The binder in this story covers one face of a helix on SixA, a phosphohistidine phosphatase from Ferrimonas, along with a neighboring strand and loop. The surface is a mixed one, with leucine, valine, alanine and tyrosine side chains lying among aspartates, glutamates and other polar residues.

The target sequence is: MQLFLMRHGEAGFDASVDSQRTLTDLGQREVMHMGAKLAPEFARCELALVSPYVRAQQSWVCLQASLPEGVAVETLDELVPDADPSLSHDVIAAYADTHGAERVLVVAHMPLLAYLVREFVPGIEPPLFATAAVAAIRTLPCAEFQWLKSPTVPALL

The starting design is a 70-residue minibinder: RPFLLSLRGQDAERAFSIMQLLYRRRIARARSPAGRRRVRRQLEEWFDELSREFPDSPDREEFRAFLAAQ

Predicted starting complex, target first:
């Protein structure tokens, strides 16, 4: 399986409930930039697994222009910020198998994503994800951390 | 004891297929006989909750037979 792990874009402090915080204008631009930058990688994506948190769902919406129209999407409670990384790893793998998906995108949060990388690639130091950053992992034939890419949007200036 | 809320949003066939794959993956990662018994008990609890969601699904009985054979 080819796995892409994405942290949601920058979110505001516009809600009294954390799960309801929305993307900032910068957060939307970060995700759209990464979608354009990684379009060749995302063009063959078969399954998207997305946290129920508003900022993750909005990040998924921002990516749609860079993804095939036929990508299956599932909202998983096991991708919330404080989810158990061992359970999240097993749930991601189970959903990929059930969909017959070889190329999977996950949109979730820190610190979960850092520990997910370690679950998929044993012994790695958990990497730090900037907002809208994407890690690529190949799980077969051997688990491999391929790269971690962050947005370089000029509007960040 | 956490419940797999994600499976409640699925159809019955998909929910039980995911639960079977989840059981296989978690049992394979358990490092001890006690760990394997804990994983089995946890998934039996989740199976009971999901069976109340889909009480008439034939996939329920197939999963129960699979679990009993383990």
């Amino acid at each position: 399986m080819q796995l892409f792990l994405m942290r949601h874009g920058e979110a505001g402090f516009d809600a009294s409930v954390d799960s309801q915080r929305t993307l900032t204008d910068l957060g939307q631009r970060e995700v759209m930039h990464m979608g354009a930058k990684l379009a060749p990688e995302f063009a063959r994506c078969e399954l998207a697994l997305v946290s129920p948190y508003v900022r993750a769902q909005q990040s998924w919406v921002c990516l749609q222009a860079s993804l095939p129209e036929g990508v299956a999407v599932e909202t998983l409670d096991e991708l919330v910020p404080d989810a158990d990384p061992s359970l999240s790893h097993d749930v991601i793998a189970a959903y990929a198998d059930t969909h017959g998906a070889e190329r999977v995108l996950v949109v979730a949060h820190m610190p979960l994503l850092a520990y997910l990388v370690r679950e998929f690639v044993p012994g790695i130091e958990p990497p730090l994800f900037a907002t809208a950053a994407v890690a690529a992992i190949r799980t077969l034939p051997c688990a491999e951390f391929q790269w971690l890419k962050s947005p370089t949007v000029p509007a960040l200036l | 004891r956490p419940f797999l809320l994600s499976l409640r949003g699925q159809d019955a066939e998909r929910a039980f297929s995911i639960m079977q794959l989840l059981y296989r993956r978690r049992i394979a990662r358990a490092r001890s006989p006690a760990g394997r018994r804990r994983v089995r008990r946890q998934l039996e609890e989740w199976f009971d909750e999901l069976s109340r969601e889909f009480p008439d699904s034939p996939d329920r009985e197939e999963f129960r037979a699979f679990l009993a054979a383990q």

Every structure and binding outcome here comes from computation rather than experiment. Each variant makes one swap in the parent, meaning the best design so far, and swaps always refer to the binder.

For the Leu7Ile variant, predicted affinity holds steady. The swap trades one greasy side chain for its isomer in the binder's first helix. Neither version can be placed reliably on the target, so there are no contacts to compare, and the starting design remains the parent.

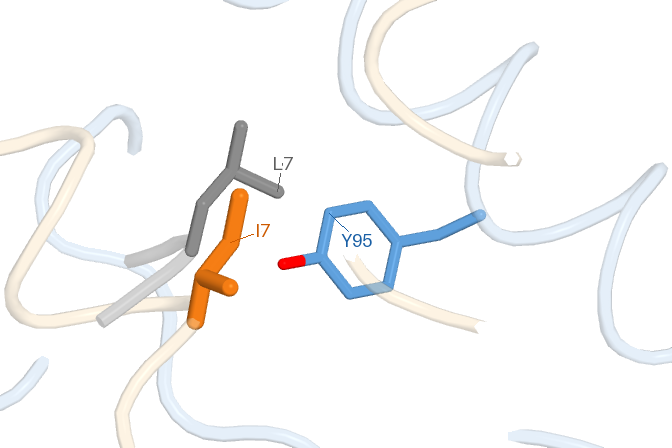
Leu7Ile near the target's Tyr95, with the old side chain in gray, the new one in orange and the target in blue. In every panel, a dashed line is a polar contact in that particular model; the text goes by what most predictions agree on, which may be fewer bonds.

With Leu21Lys, in the second helix, the computed verdict is an improvement on the parent. The binder now settles into a defined position, where Lys21 rests against the target's Ala94, Asp97 and Thr98 and forms a salt bridge with Asp97. A polar tip probably suits this partly polar patch better than leucine does. This variant becomes the parent.

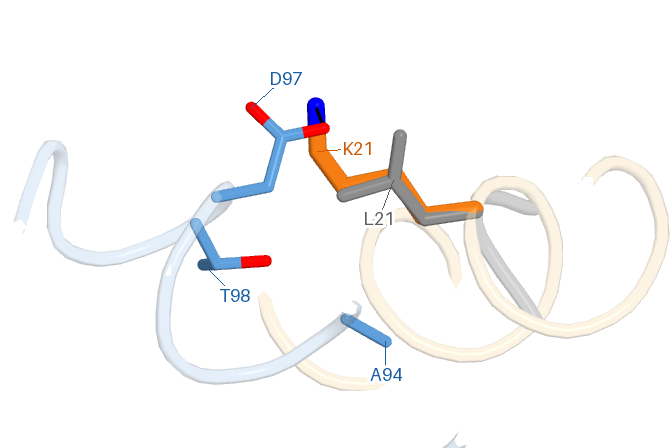
Leu21Lys beside the target's Ala94, Asp97 and Thr98.

With Ser6Thr, affinity is expected to decrease. The parent's Ser6, in the first helix, hydrogen bonds to the target's Glu78 and to the backbone of Asp77. Threonine keeps the hydroxyl, yet the binder's placement becomes uncertain, perhaps because the added methyl crowds the target's loop. Serine stays.

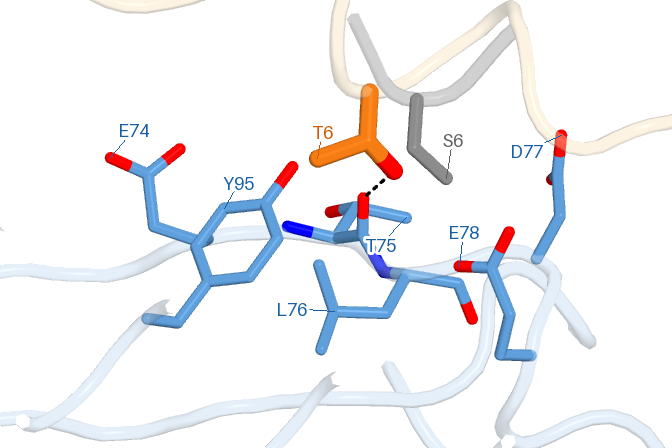
Ser6Thr alongside the target's Glu74 through Glu78 and Tyr95.

The Arg29Leu variant is predicted to bind far worse. From the second helix, Arg29 makes salt bridges with the target's Asp90 and Glu119 and hydrogen bonds to His89 and the backbone of Ser86. Leucine can supply none of these polar links, and no dependable complex emerges.

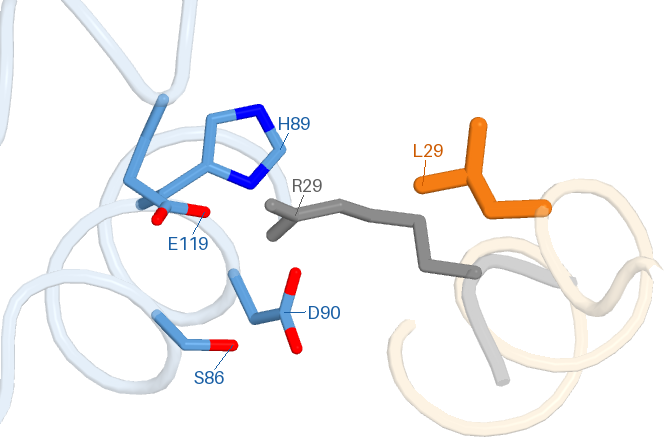
Arg29Leu with the target's Ser86, His89, Asp90 and Glu119.

Our model suggests that Lys21Phe hinders recognition of the target. The lysine lies along the target's Ala94 and Thr98 and pairs with Asp97, whereas the phenylalanine version has no clear docking position. Like the original leucine, the ring offers nothing to the polar groups here, which may be the trouble.

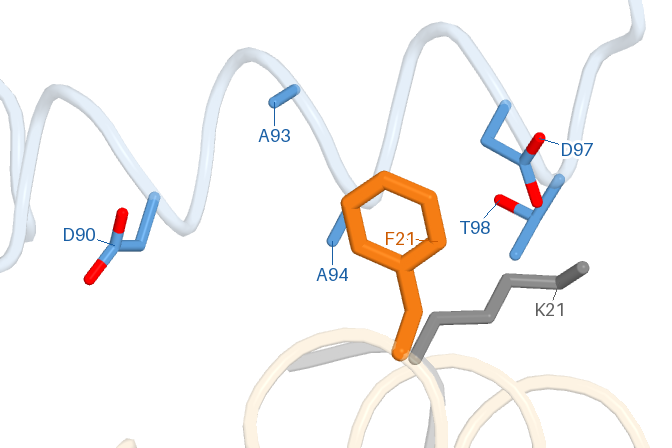
Lys21Phe with the target's Asp90, Ala93, Ala94, Asp97 and Thr98.

For the Ile18Ala variant, predicted affinity declines sharply. Ile18, on the second helix, nestles against the target's Tyr95 and Thr98. Alanine is probably too small to fill that space, and the binder no longer finds a definite seat.

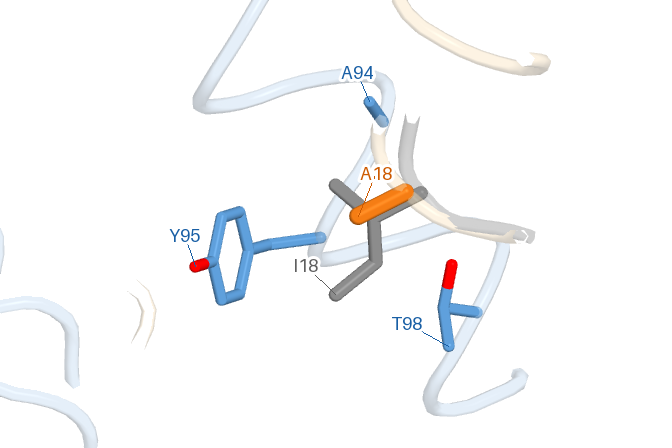
Ile18Ala, laid onto the parent's pose, near the target's Ala94, Tyr95 and Thr98.

The computed call on Lys21Tyr is much weaker binding than the parent's. The salt bridge to the target's Asp97 is given up, and the arrangement of the complex becomes unclear. Tyrosine does carry a polar hydroxyl, but at the end of a bulky, rigid ring that seems a poor fit beside the target's Ala94 and Thr98.

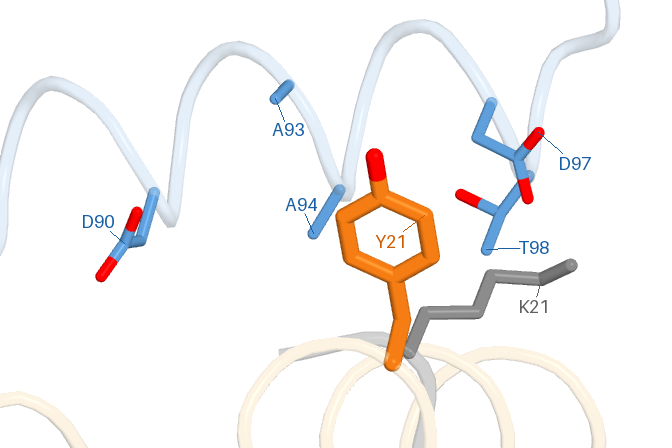
Lys21Tyr with the target's Asp90, Ala93, Ala94, Asp97 and Thr98.

With Leu22Glu, affinity is expected to fall steeply. Leu22 sits on the second helix and touches the target's Leu87, Asp90 and Val91. Glutamate would bring a negative charge up against two hydrophobic side chains and another acid, a plausible reason why this variant cannot be docked with any certainty.

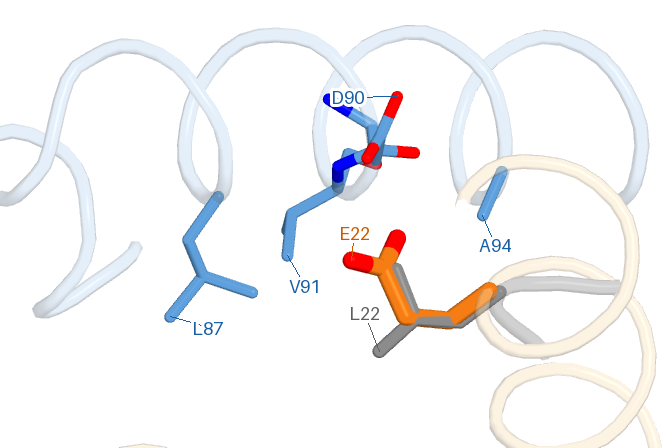
Leu22Glu, laid onto the parent's pose, near the target's Leu87, Asp90, Val91 and Ala94.

The Trp46Leu variant is predicted to bind much worse. Trp46 reaches from the third helix to the target's Leu87, and with leucine in its place the complex is poorly defined. Being hydrophobic is apparently not enough. The large ring may be needed to span the gap, or to brace the binder's own helices.

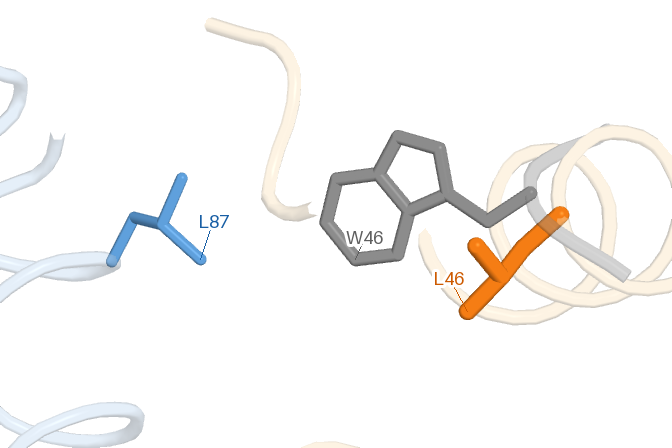
Trp46Leu, laid onto the parent's pose, near the target's Leu87.

Our model suggests that Arg26Tyr severely hinders recognition. Arg26, on the second helix, lies against the target's Leu87 and Asp90 and forms a salt bridge with the latter. Tyrosine might supply some packing but cannot replace the charge, which could explain why no convincing binding position remains.

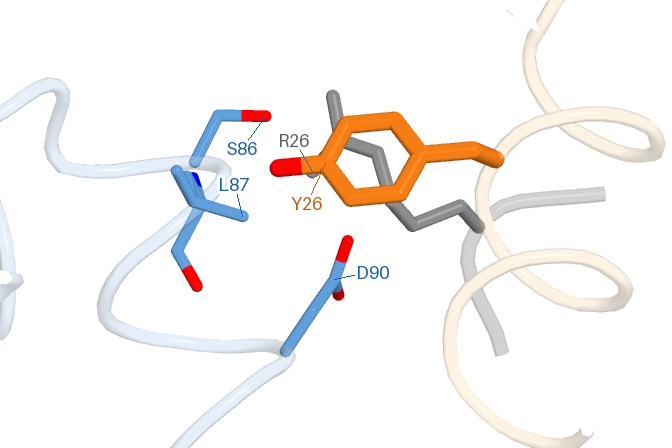
Arg26Tyr with the target's Ser86, Leu87 and Asp90.

For the Ile18His variant, computed affinity drops a long way. Isoleucine's contacts with the target's Tyr95 and Thr98 give way to an unresolved interface. Histidine has bulk that alanine lacks, but it is flat and polar, so the two results together suggest that this position needs both size and hydrophobic character.

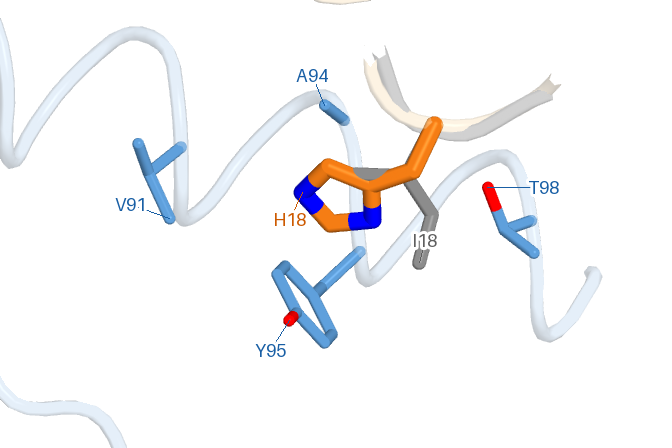
Ile18His, laid onto the parent's pose, near the target's Val91, Ala94, Tyr95 and Thr98.

The computed call on Ala34Gly is stronger binding than the parent's. This position in the third helix makes no lasting contact with the target as either alanine or glycine, so the contacts do not explain the gain. The swap is carried forward, giving a parent with both Lys21 and Gly34.

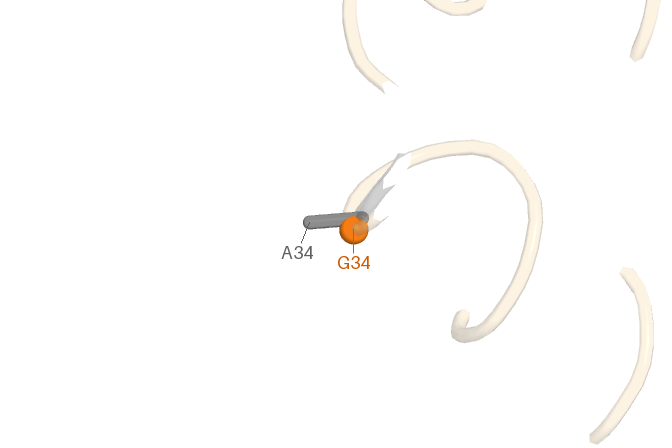
Ala34Gly, with no target residue close enough to be drawn.

With Leu4Asn, affinity is expected to decrease. Leu4, in a loop near the start of the binder, leans on the target's Glu78 and Leu87, while asparagine touches Asp77 instead. The neighbors change too: the binder's Leu5 loses contact with the target's Asp77, and its Ser6 loses both its packing on Leu76 and its hydrogen bond to Glu78. A new hydrogen bond from the binder's Arg29 to the target's Ser86 apparently does not compensate, and leucine stays.

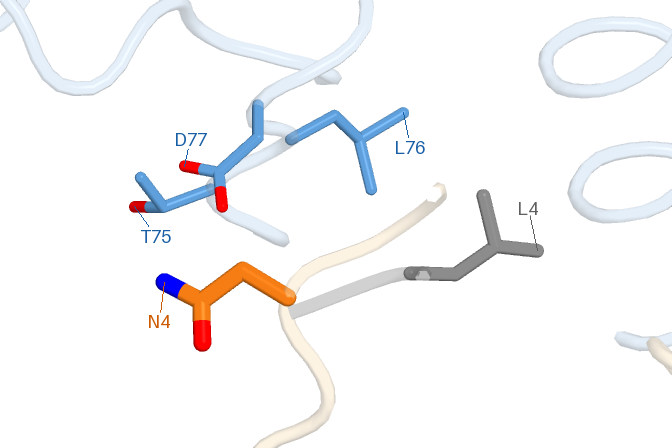
Leu4Asn, with the parent laid onto the new pose, near the target's Thr75, Leu76 and Asp77.

The Arg29Asn variant is predicted to bind far worse, with no trustworthy placement on the target. Unlike the leucine tried earlier, asparagine can form hydrogen bonds, but it is short and neutral. Both results point to a need for arginine's reach and charge, which let it bridge the target's Asp90 and Glu119 while also engaging Ser86 and His89.

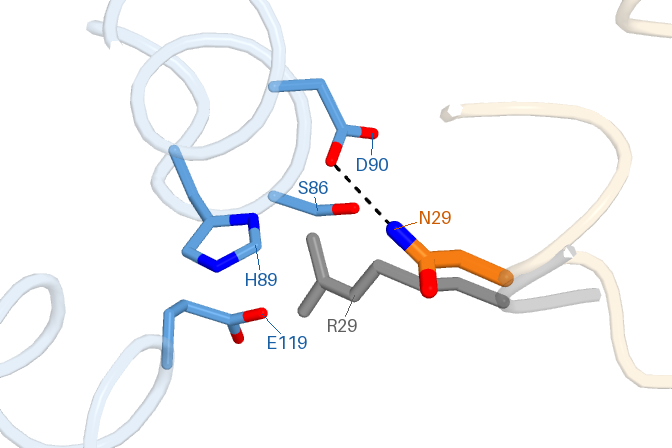
Arg29Asn with the target's Ser86, His89, Asp90 and Glu119.

Our model suggests that Lys21Met hinders recognition. In the current parent, Lys21 touches the target's Ala94 and Asp97 and forms a salt bridge with Asp97. Methionine preserves the packing but has no charged tip. Because the two are similar in shape, the likely cost is the loss of a polar interaction with nothing to replace it.

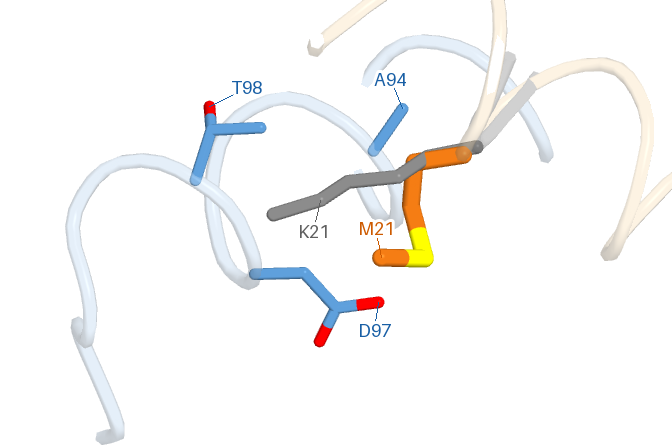
Lys21Met beside the target's Ala94, Asp97 and Thr98.

For the Lys21Asn variant, predicted affinity improves greatly. Asparagine still sits against the target's Ala94 and Asp97, and it trades the salt bridge for a hydrogen bond to Thr98. One helical turn away, the binder's Ser17 gains its own hydrogen bond to Thr98, while its Leu22 loses contact with the target's Leu87. A positive charge is thus dispensable at position 21, and a compact hydrogen-bonding side chain appears to fit better. The swap is kept.

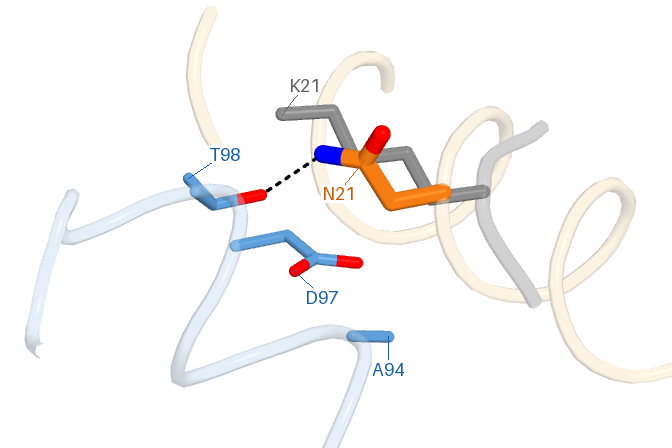
Lys21Asn beside the target's Ala94, Asp97 and Thr98.

That variant is the best design overall. It differs from the start by Leu21Asn/Ala34Gly, is predicted to bind far better, and has a confidently modelled interface.

Its sequence is: RPFLLSLRGQDAERAFSIMQNLYRRRIARARSPGGRRRVRRQLEEWFDELSREFPDSPDREEFRAFLAAQ

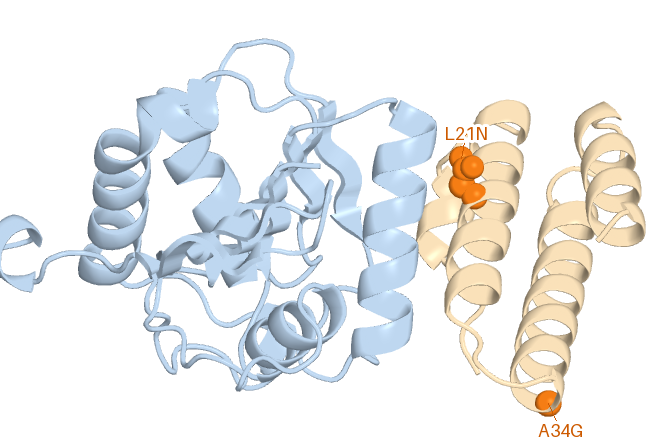
The whole final complex, with the target in pale blue, the binder in pale orange and the Leu21Asn/Ala34Gly changes as orange spheres.

So what does this surface want from a binder? The predictions favor a second helix that matches the target's chemistry patch by patch. The binder's Ile18 and Leu22 provide hydrophobic side chains for the target's Tyr95 and Val91, backed by the large Trp46 on Leu87. Its Arg26 and Arg29 provide long, positive side chains for the target's Asp90, with Arg29 also reaching Glu119. Position 21 does best with a small polar residue that can hydrogen bond to the target's Thr98. Along the target's strand and loop, the predictions prefer leucine at binder position 4 and serine at position 6. The binder's Arg14 and Arg25 add salt bridges to the target's Glu74 and Asp97, though no variant tests them, and Gly34 is favored for reasons the contacts leave open.

The same predictions argue against aromatic or purely greasy residues at position 21, and against neutral replacements for Arg26 or Arg29. They also disfavor shrinking Ile18 or Trp46, putting polar or acidic groups at positions 4, 18 or 22, and adding even a methyl group to Ser6.